Designing a nanobody against a DinB family protein

How can one binder suit a surface that mixes acids, bases, greasy side chains and exposed backbone? That is the problem posed by this DinB family protein from Actinomycetes, where the site spans helices and loops. All structures, rankings and binding described here are computer predictions, and none has been measured experimentally.

Target: MLARDDVAVRPAPAVWSPLEYACHVRDVFVVFADRATLMLTEDGPRFADWDQDAAAIAGRYWEQDPHRVAEELAEQGSHLSAVFAAVPPQSWARTGLRSNGSSFTVDSLGRYLLHDVVHHVADVSG

Starting nanobody: QVQLVESGGGLVQVGGSLRLSCVVSGSEGTNWWIGWYRQAPGKRREMVADINVTATPYYAGSVKGRFTISRDNAKKTSYLQMNNVKPEDTGVYYCRLNKVNSYWGQGTQVTVSS

A model of the two together, with the target as the first chain:
Amino acid sequence: MLARDDVAVRPAPAVWSPLEYACHVRDVFVVFADRATLMLTEDGPRFADWDQDAAAIAGRYWEQDPHRVAEELAEQGSHLSAVFAAVPPQSWARTGLRSNGSSFTVDSLGRYLLHDVVHHVADVSG
Amino acid sequence: QVQLVESGGGLVQVGGSLRLSCVVSGSEGTNWWIGWYRQAPGKRREMVADINVTATPYYAGSVKGRFTISRDNAKKTSYLQMNNVKPEDTGVYYCRLNKVNSYWGQGTQVTVSS
């Protein structure tokens, strides 16, 4: 994965490289941990949209060090896992609001995360 | 670094009015999603109102029709106008800059007396 010589090379102009995907997954872990934490400590938090394409450009994902990204990915993944592992049973139903006002729960956030992680592992495996 | 400072809290009689201010410094731009939250003693902090990047307000049901959120982009300030206040409006009011990460002020106390 990140140890390959071509990790920063996009397979097509509209398709992220393995390095860019890894940076994206790391930042997904950060965003989801922040959202889960606020939903557990606050009543009715609302969340701004996150533009993943803009974040990749602003973060210059294609220029990041693959070894540092691998370390950050593992660290942020472990942190996010610990956040969800510590959720009390009664708190899974706690809600947050999307920018459009629609609600989601800690449970649905966790389910989306699991689905997203499975897809990214499949994408970067090879 | 980003700093948020709330002001305008104090003692207000039931049925009265109070205007809170939140000044944002250390952040670039003017399209800020600002929220107001409050914490009553012994309770979890709750969203009261917010105003998104396109200046569209949203209110918790408990304050809808009584509170008005606004912002002045030139002054980098959000306002929370509290009208017809009730005893349950007592608490510490915090502003939140709602970006990918959240930034919080230190809070301003509002006490509603009968």

Numbering runs sequentially along each chain, without an antibody scheme. The nanobody contributes its framework and its three variable loops, CDR1 to CDR3. Each mutant is built from and compared with the template, the best design so far.

1. What happens with Y58F in CDR2 and R96G in CDR3? Result: the mutant ranks far worse. In the template, binder Tyr58 rests against target Arg46 and Leu97, while binder Arg96 hydrogen-bonds to the backbone of target Arg46. The mutant has no reliable placement, and neither replacement can be blamed separately.

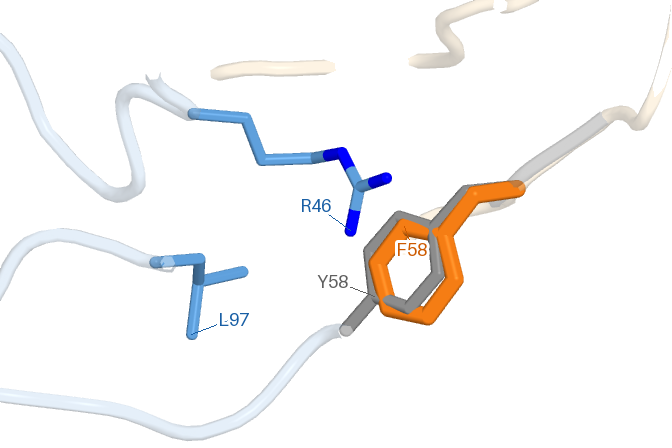
Y58F overlaid on the template's pose near target Arg46 and Leu97, with the old side chain gray, the new one orange and target residues blue. Only one of the repeated predictions is pictured each time, with dashes for its possible hydrogen bonds; some don't hold up in repeat predictions, and the text doesn't count them.

2. How does Y58D fare on its own? Result: it ranks worse, and the complex is uncertain. An acid might seem a natural partner for target Arg46, but aspartate probably cannot replace the broad ring that lay against that residue and Leu97.

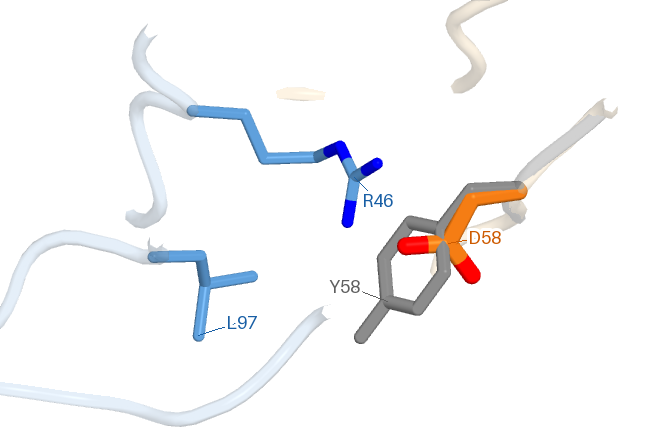
Y58D overlaid on the template's pose near target Arg46 and Leu97.

3. What about the longer acid, Y58E? Result: a far worse ranking, again without a dependable pose. Extra reach does not help, which suggests that this spot needs packing surface more than negative charge.

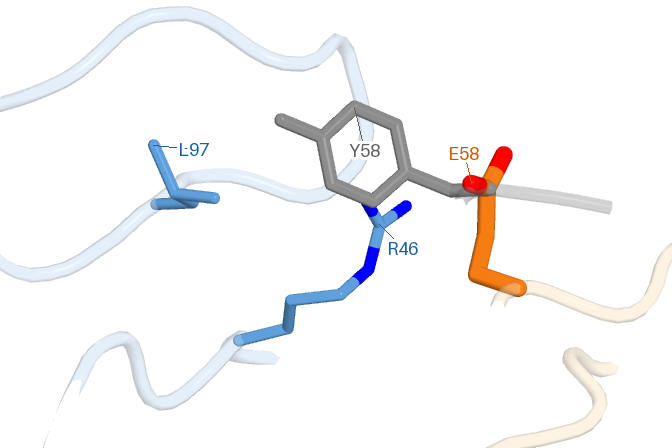
Y58E beside target Arg46 and Leu97.

4. What does R96Y do in CDR3? Result: this mutant ranks far worse, with no settled position on the target. Tyrosine can donate a hydrogen bond, but its rigid ring may be unable to address the target's Arg46 backbone as arginine does.

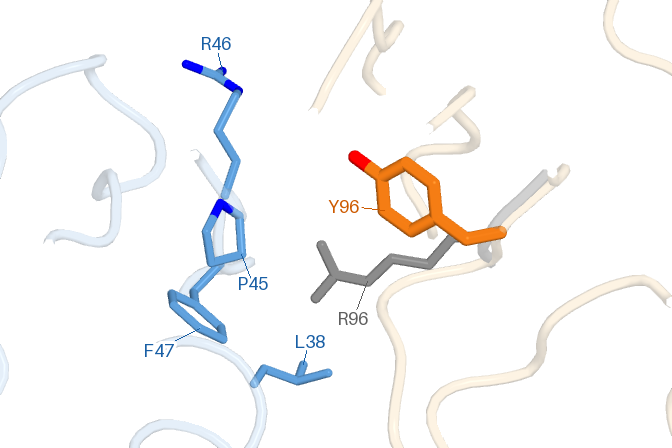
R96Y overlaid on the template's pose near target Leu38, Arg46 and Phe47.

5. And a small polar residue there, R96S? Result: it also ranks far worse. No trustworthy complex emerges, and serine is probably too short to reach the same backbone.

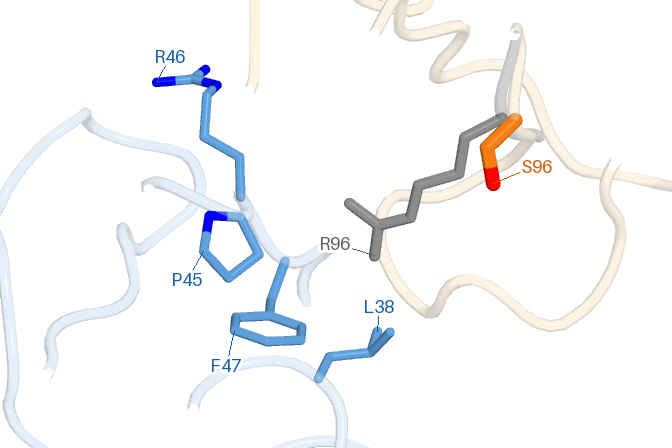
R96S overlaid on the template's pose near target Leu38, Arg46 and Phe47.

6. How do W33S in CDR1 and Y58N in CDR2 do together? Result: the pair ranks far worse, and its placement is unclear. Binder Trp33 had covered target Arg46, Ala48 and Ser99. Removing both rings that touch Arg46 may cost too much packing.

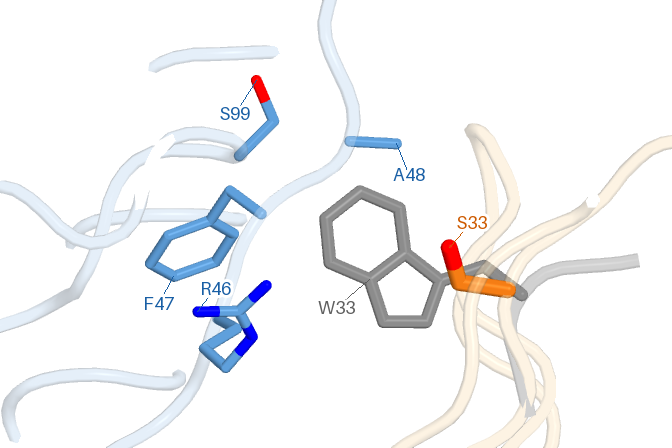
W33S overlaid on the template's pose near target Arg46, Ala48 and Ser99.

7. What follows from W33Q with V100T in CDR3? Result: the mutant ranks far better and becomes the template. Binder Gln33 gives up tryptophan's wider contacts but touches target Ala48 and hydrogen-bonds to its backbone. Binder Val100 touched only target Trp50, whereas Thr100 hydrogen-bonds to it and also meets target Asp27, Val30 and Val31. Threonine's methyl and hydroxyl plausibly suit this mixed patch, though the two replacements share the credit.

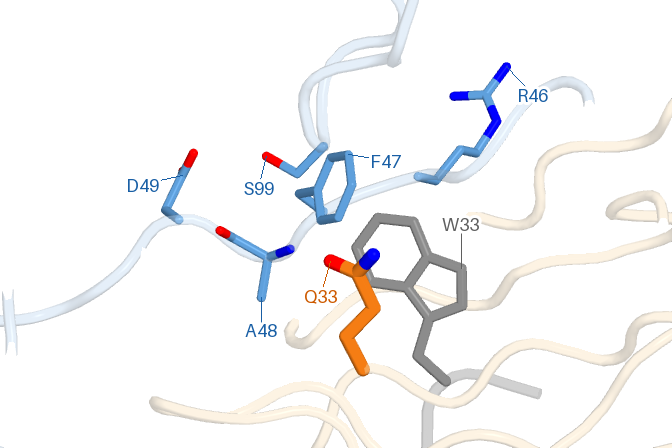
W33Q beside target Arg46, Ala48 and Ser99.

8. What if that amide becomes an acid, Q33E? Result: the ranking is far worse. Binder Glu33 still touches target Ala48 but loses the hydrogen bond. The salt bridge from binder Arg44 to target Asp43 also disappears, as does some CDR3 packing. Negative charge may be unwelcome so close to target Asp49.

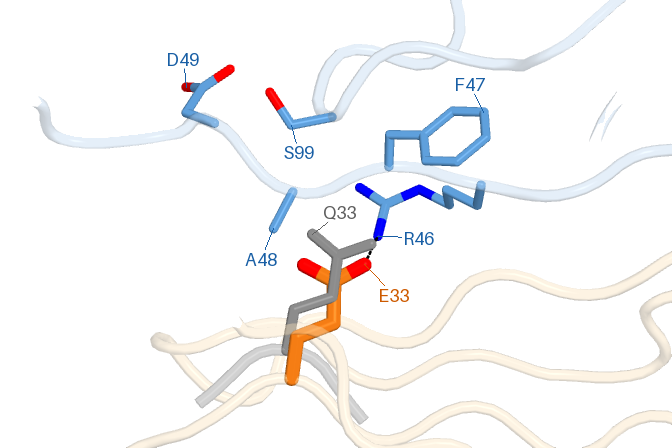
Q33E beside target Phe47, Ala48 and Asp49.

9. How does R96K, which keeps the positive charge, compare? Result: it ranks far worse. In this template, binder Arg96 also leans on target Leu38 and Phe47. Lysine retains the bond to the target's Arg46 backbone but loses that packing, and binder Gln33 and Asn98 lose their bonds to target Ala48. Arginine's flat guanidinium group seems to supply more than charge.

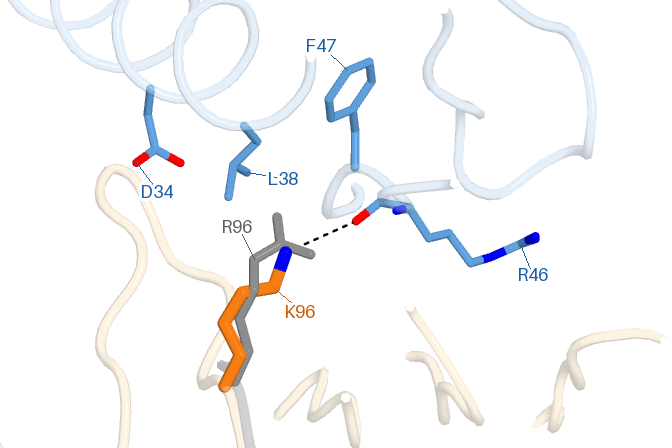
R96K beside target Leu38, Arg46 and Phe47.

10. What about an amide, R96N? Result: once more the mutant ranks far worse, with no credible pose. Asparagine has a flat, hydrogen-bonding tip but presumably lacks the length to span target Leu38, Arg46 and Phe47.

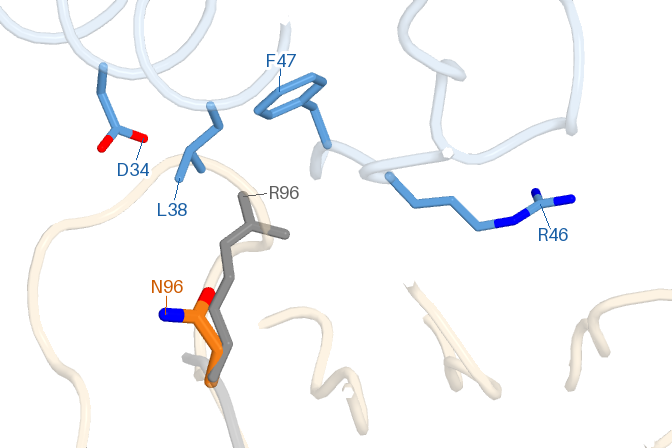
R96N overlaid on the template's pose near target Leu38, Arg46 and Phe47.

11. What do D50G and Y58R do in CDR2? Result: they rank far worse, leaving the complex unresolved. Both original residues touched target Arg46, and binder Tyr58 also reached target Asn100 and Gly101. Removing an acid while adding a base could make this surface repel Arg46.

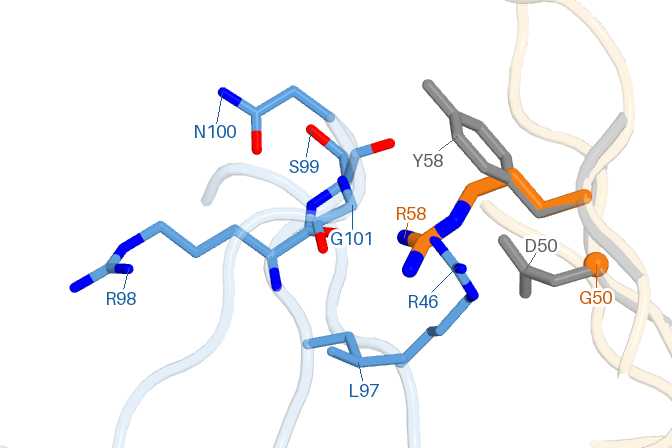
Y58R and D50G overlaid on the template's pose near target Arg46, Asn100 and Gly101.

12. How do two tyrosines, Q33Y and N98Y in CDR3, fare? Result: the mutant ranks worse. Both binder amides had hydrogen-bonded to the target's Ala48 backbone. The rings merely touch Ala48, with Tyr98 also meeting target Arg46 and Phe47. Binder Arg96 loses its packing and binder Arg44 its salt bridge, so the bulk may displace useful contacts.

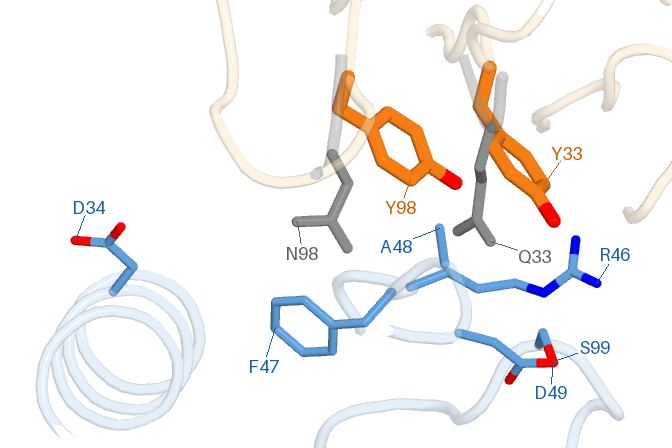
N98Y and Q33Y beside target Arg46, Phe47 and Ala48.

13. What comes of Y58F with K99R in CDR3? Result: the ranking is about level, and the template stays. Binder Phe58 keeps contact with target Arg46 and trades target Asn100 and Gly101 for Leu97. Position 99 only grazes target Trp50 with either side chain. The tyrosine hydroxyl appears dispensable.

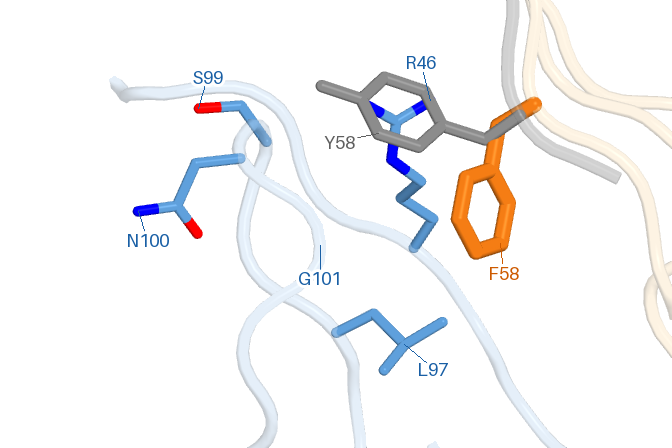
Y58F beside target Arg46, Leu97, Asn100 and Gly101.

14. What does N98E do? Result: it ranks better and is carried forward. Binder Glu98 keeps a hydrogen bond to the target's Ala48 backbone, packs against target Phe47 and Ala48, and forms a salt bridge with target Arg35. Binder Tyr37 gains contact with target Glu42, while binder Gln33 loses its bond to Ala48. This acid probably helps because it reaches a positive partner.

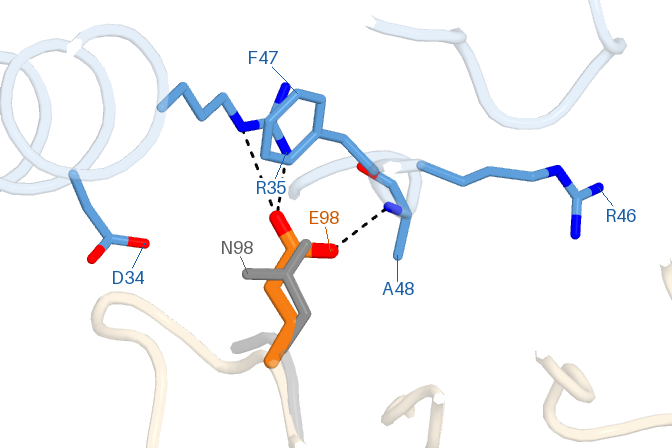
N98E beside target Arg35, Phe47 and Ala48.

15. How does N31L in CDR1 fare with Y58I? Result: the pair ranks far worse and cannot be placed with confidence. Binder Asn31 only brushed target Asp51, while Tyr58 lay against target Arg46 and Leu97. Losing the ring is the likelier cause, although leucine's effect is not isolated.

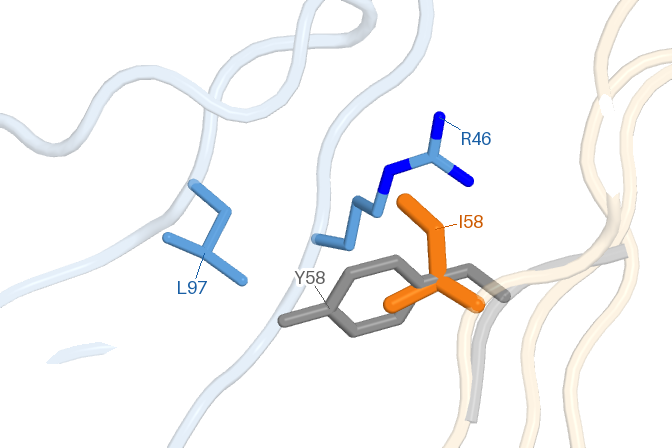
Y58I overlaid on the template's pose near target Arg46 and Leu97.

16. What happens when Y58F accompanies N101R in CDR3? Result: this mutant ranks better and takes over as the template. Binder Phe58 stays against target Arg46 but leaves Leu97. Binder Asn101 hardly reached target Val30 and Asp34, whereas Arg101 packs against both. Its length and charge plausibly suit that patch, but neither replacement is tested alone.

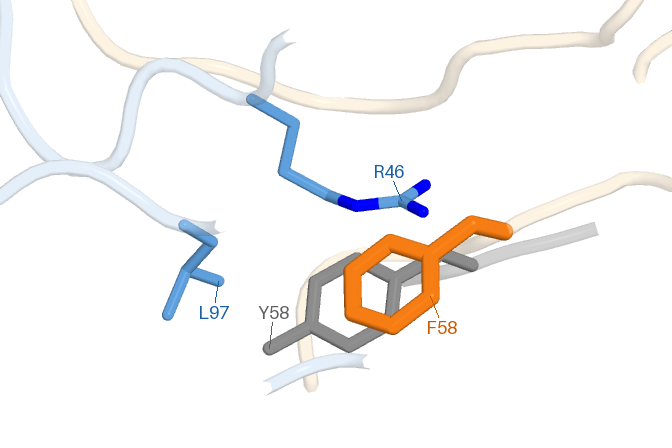
Y58F beside target Arg46 and Leu97.

17. What does S102F do in CDR3? Result: it ranks worse. Binder Ser102 hydrogen-bonded to target Asp34 through both backbone and side chain, and touched target Leu38. Phenylalanine packs against Asp34, Leu38 and Phe47 but loses both bonds. Binder Arg101 gains a salt bridge to Asp34, yet binder Arg44 loses its bonds to target Leu40 and Asp43. These losses apparently outweigh the new contacts.

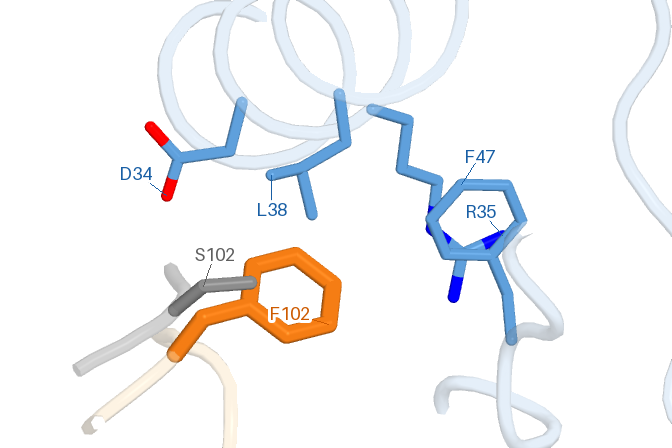
S102F beside target Asp34, Leu38 and Phe47.

The best design overall is mutant 16, carrying W33Q, Y58F, N98E, V100T and N101R. It ranks far better than the start, and its interface is predicted with confidence.

Final nanobody: QVQLVESGGGLVQVGGSLRLSCVVSGSEGTNWQIGWYRQAPGKRREMVADINVTATPFYAGSVKGRFTISRDNAKKTSYLQMNNVKPEDTGVYYCRLEKTRSYWGQGTQVTVSS

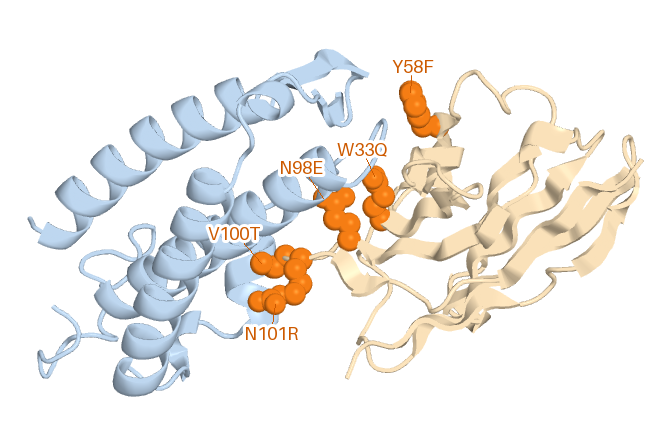
The final complex, with the target pale blue, the binder pale orange and the side chains that differ from the start as orange spheres.

What does this target want? The predictions favor a binder that surrounds target Arg46, with an aromatic ring at binder position 58, Asp50 as a salt-bridge partner, and Arg96 bonding to the backbone while packing against target Leu38 and Phe47. The framework holds the neighboring loop: binder Arg44 and Arg45 pair with target Asp43 and Glu42, supported by binder Tyr37, Met47 and Trp104, although none of these five is varied here.

Along the target's helix, the favored binder offers Glu98 to Arg35, compact Thr100 to Asp27, Val30 and Val31, and both Arg101 and small, polar Ser102 to Asp34. Neutral binder Gln33 sits against target Ala48. The predictions discourage replacing binder Arg96, even with lysine, losing the ring at 58, placing an acid at 33, and trading hydrogen bonds for aromatic bulk at 102 or at 33 and 98 together.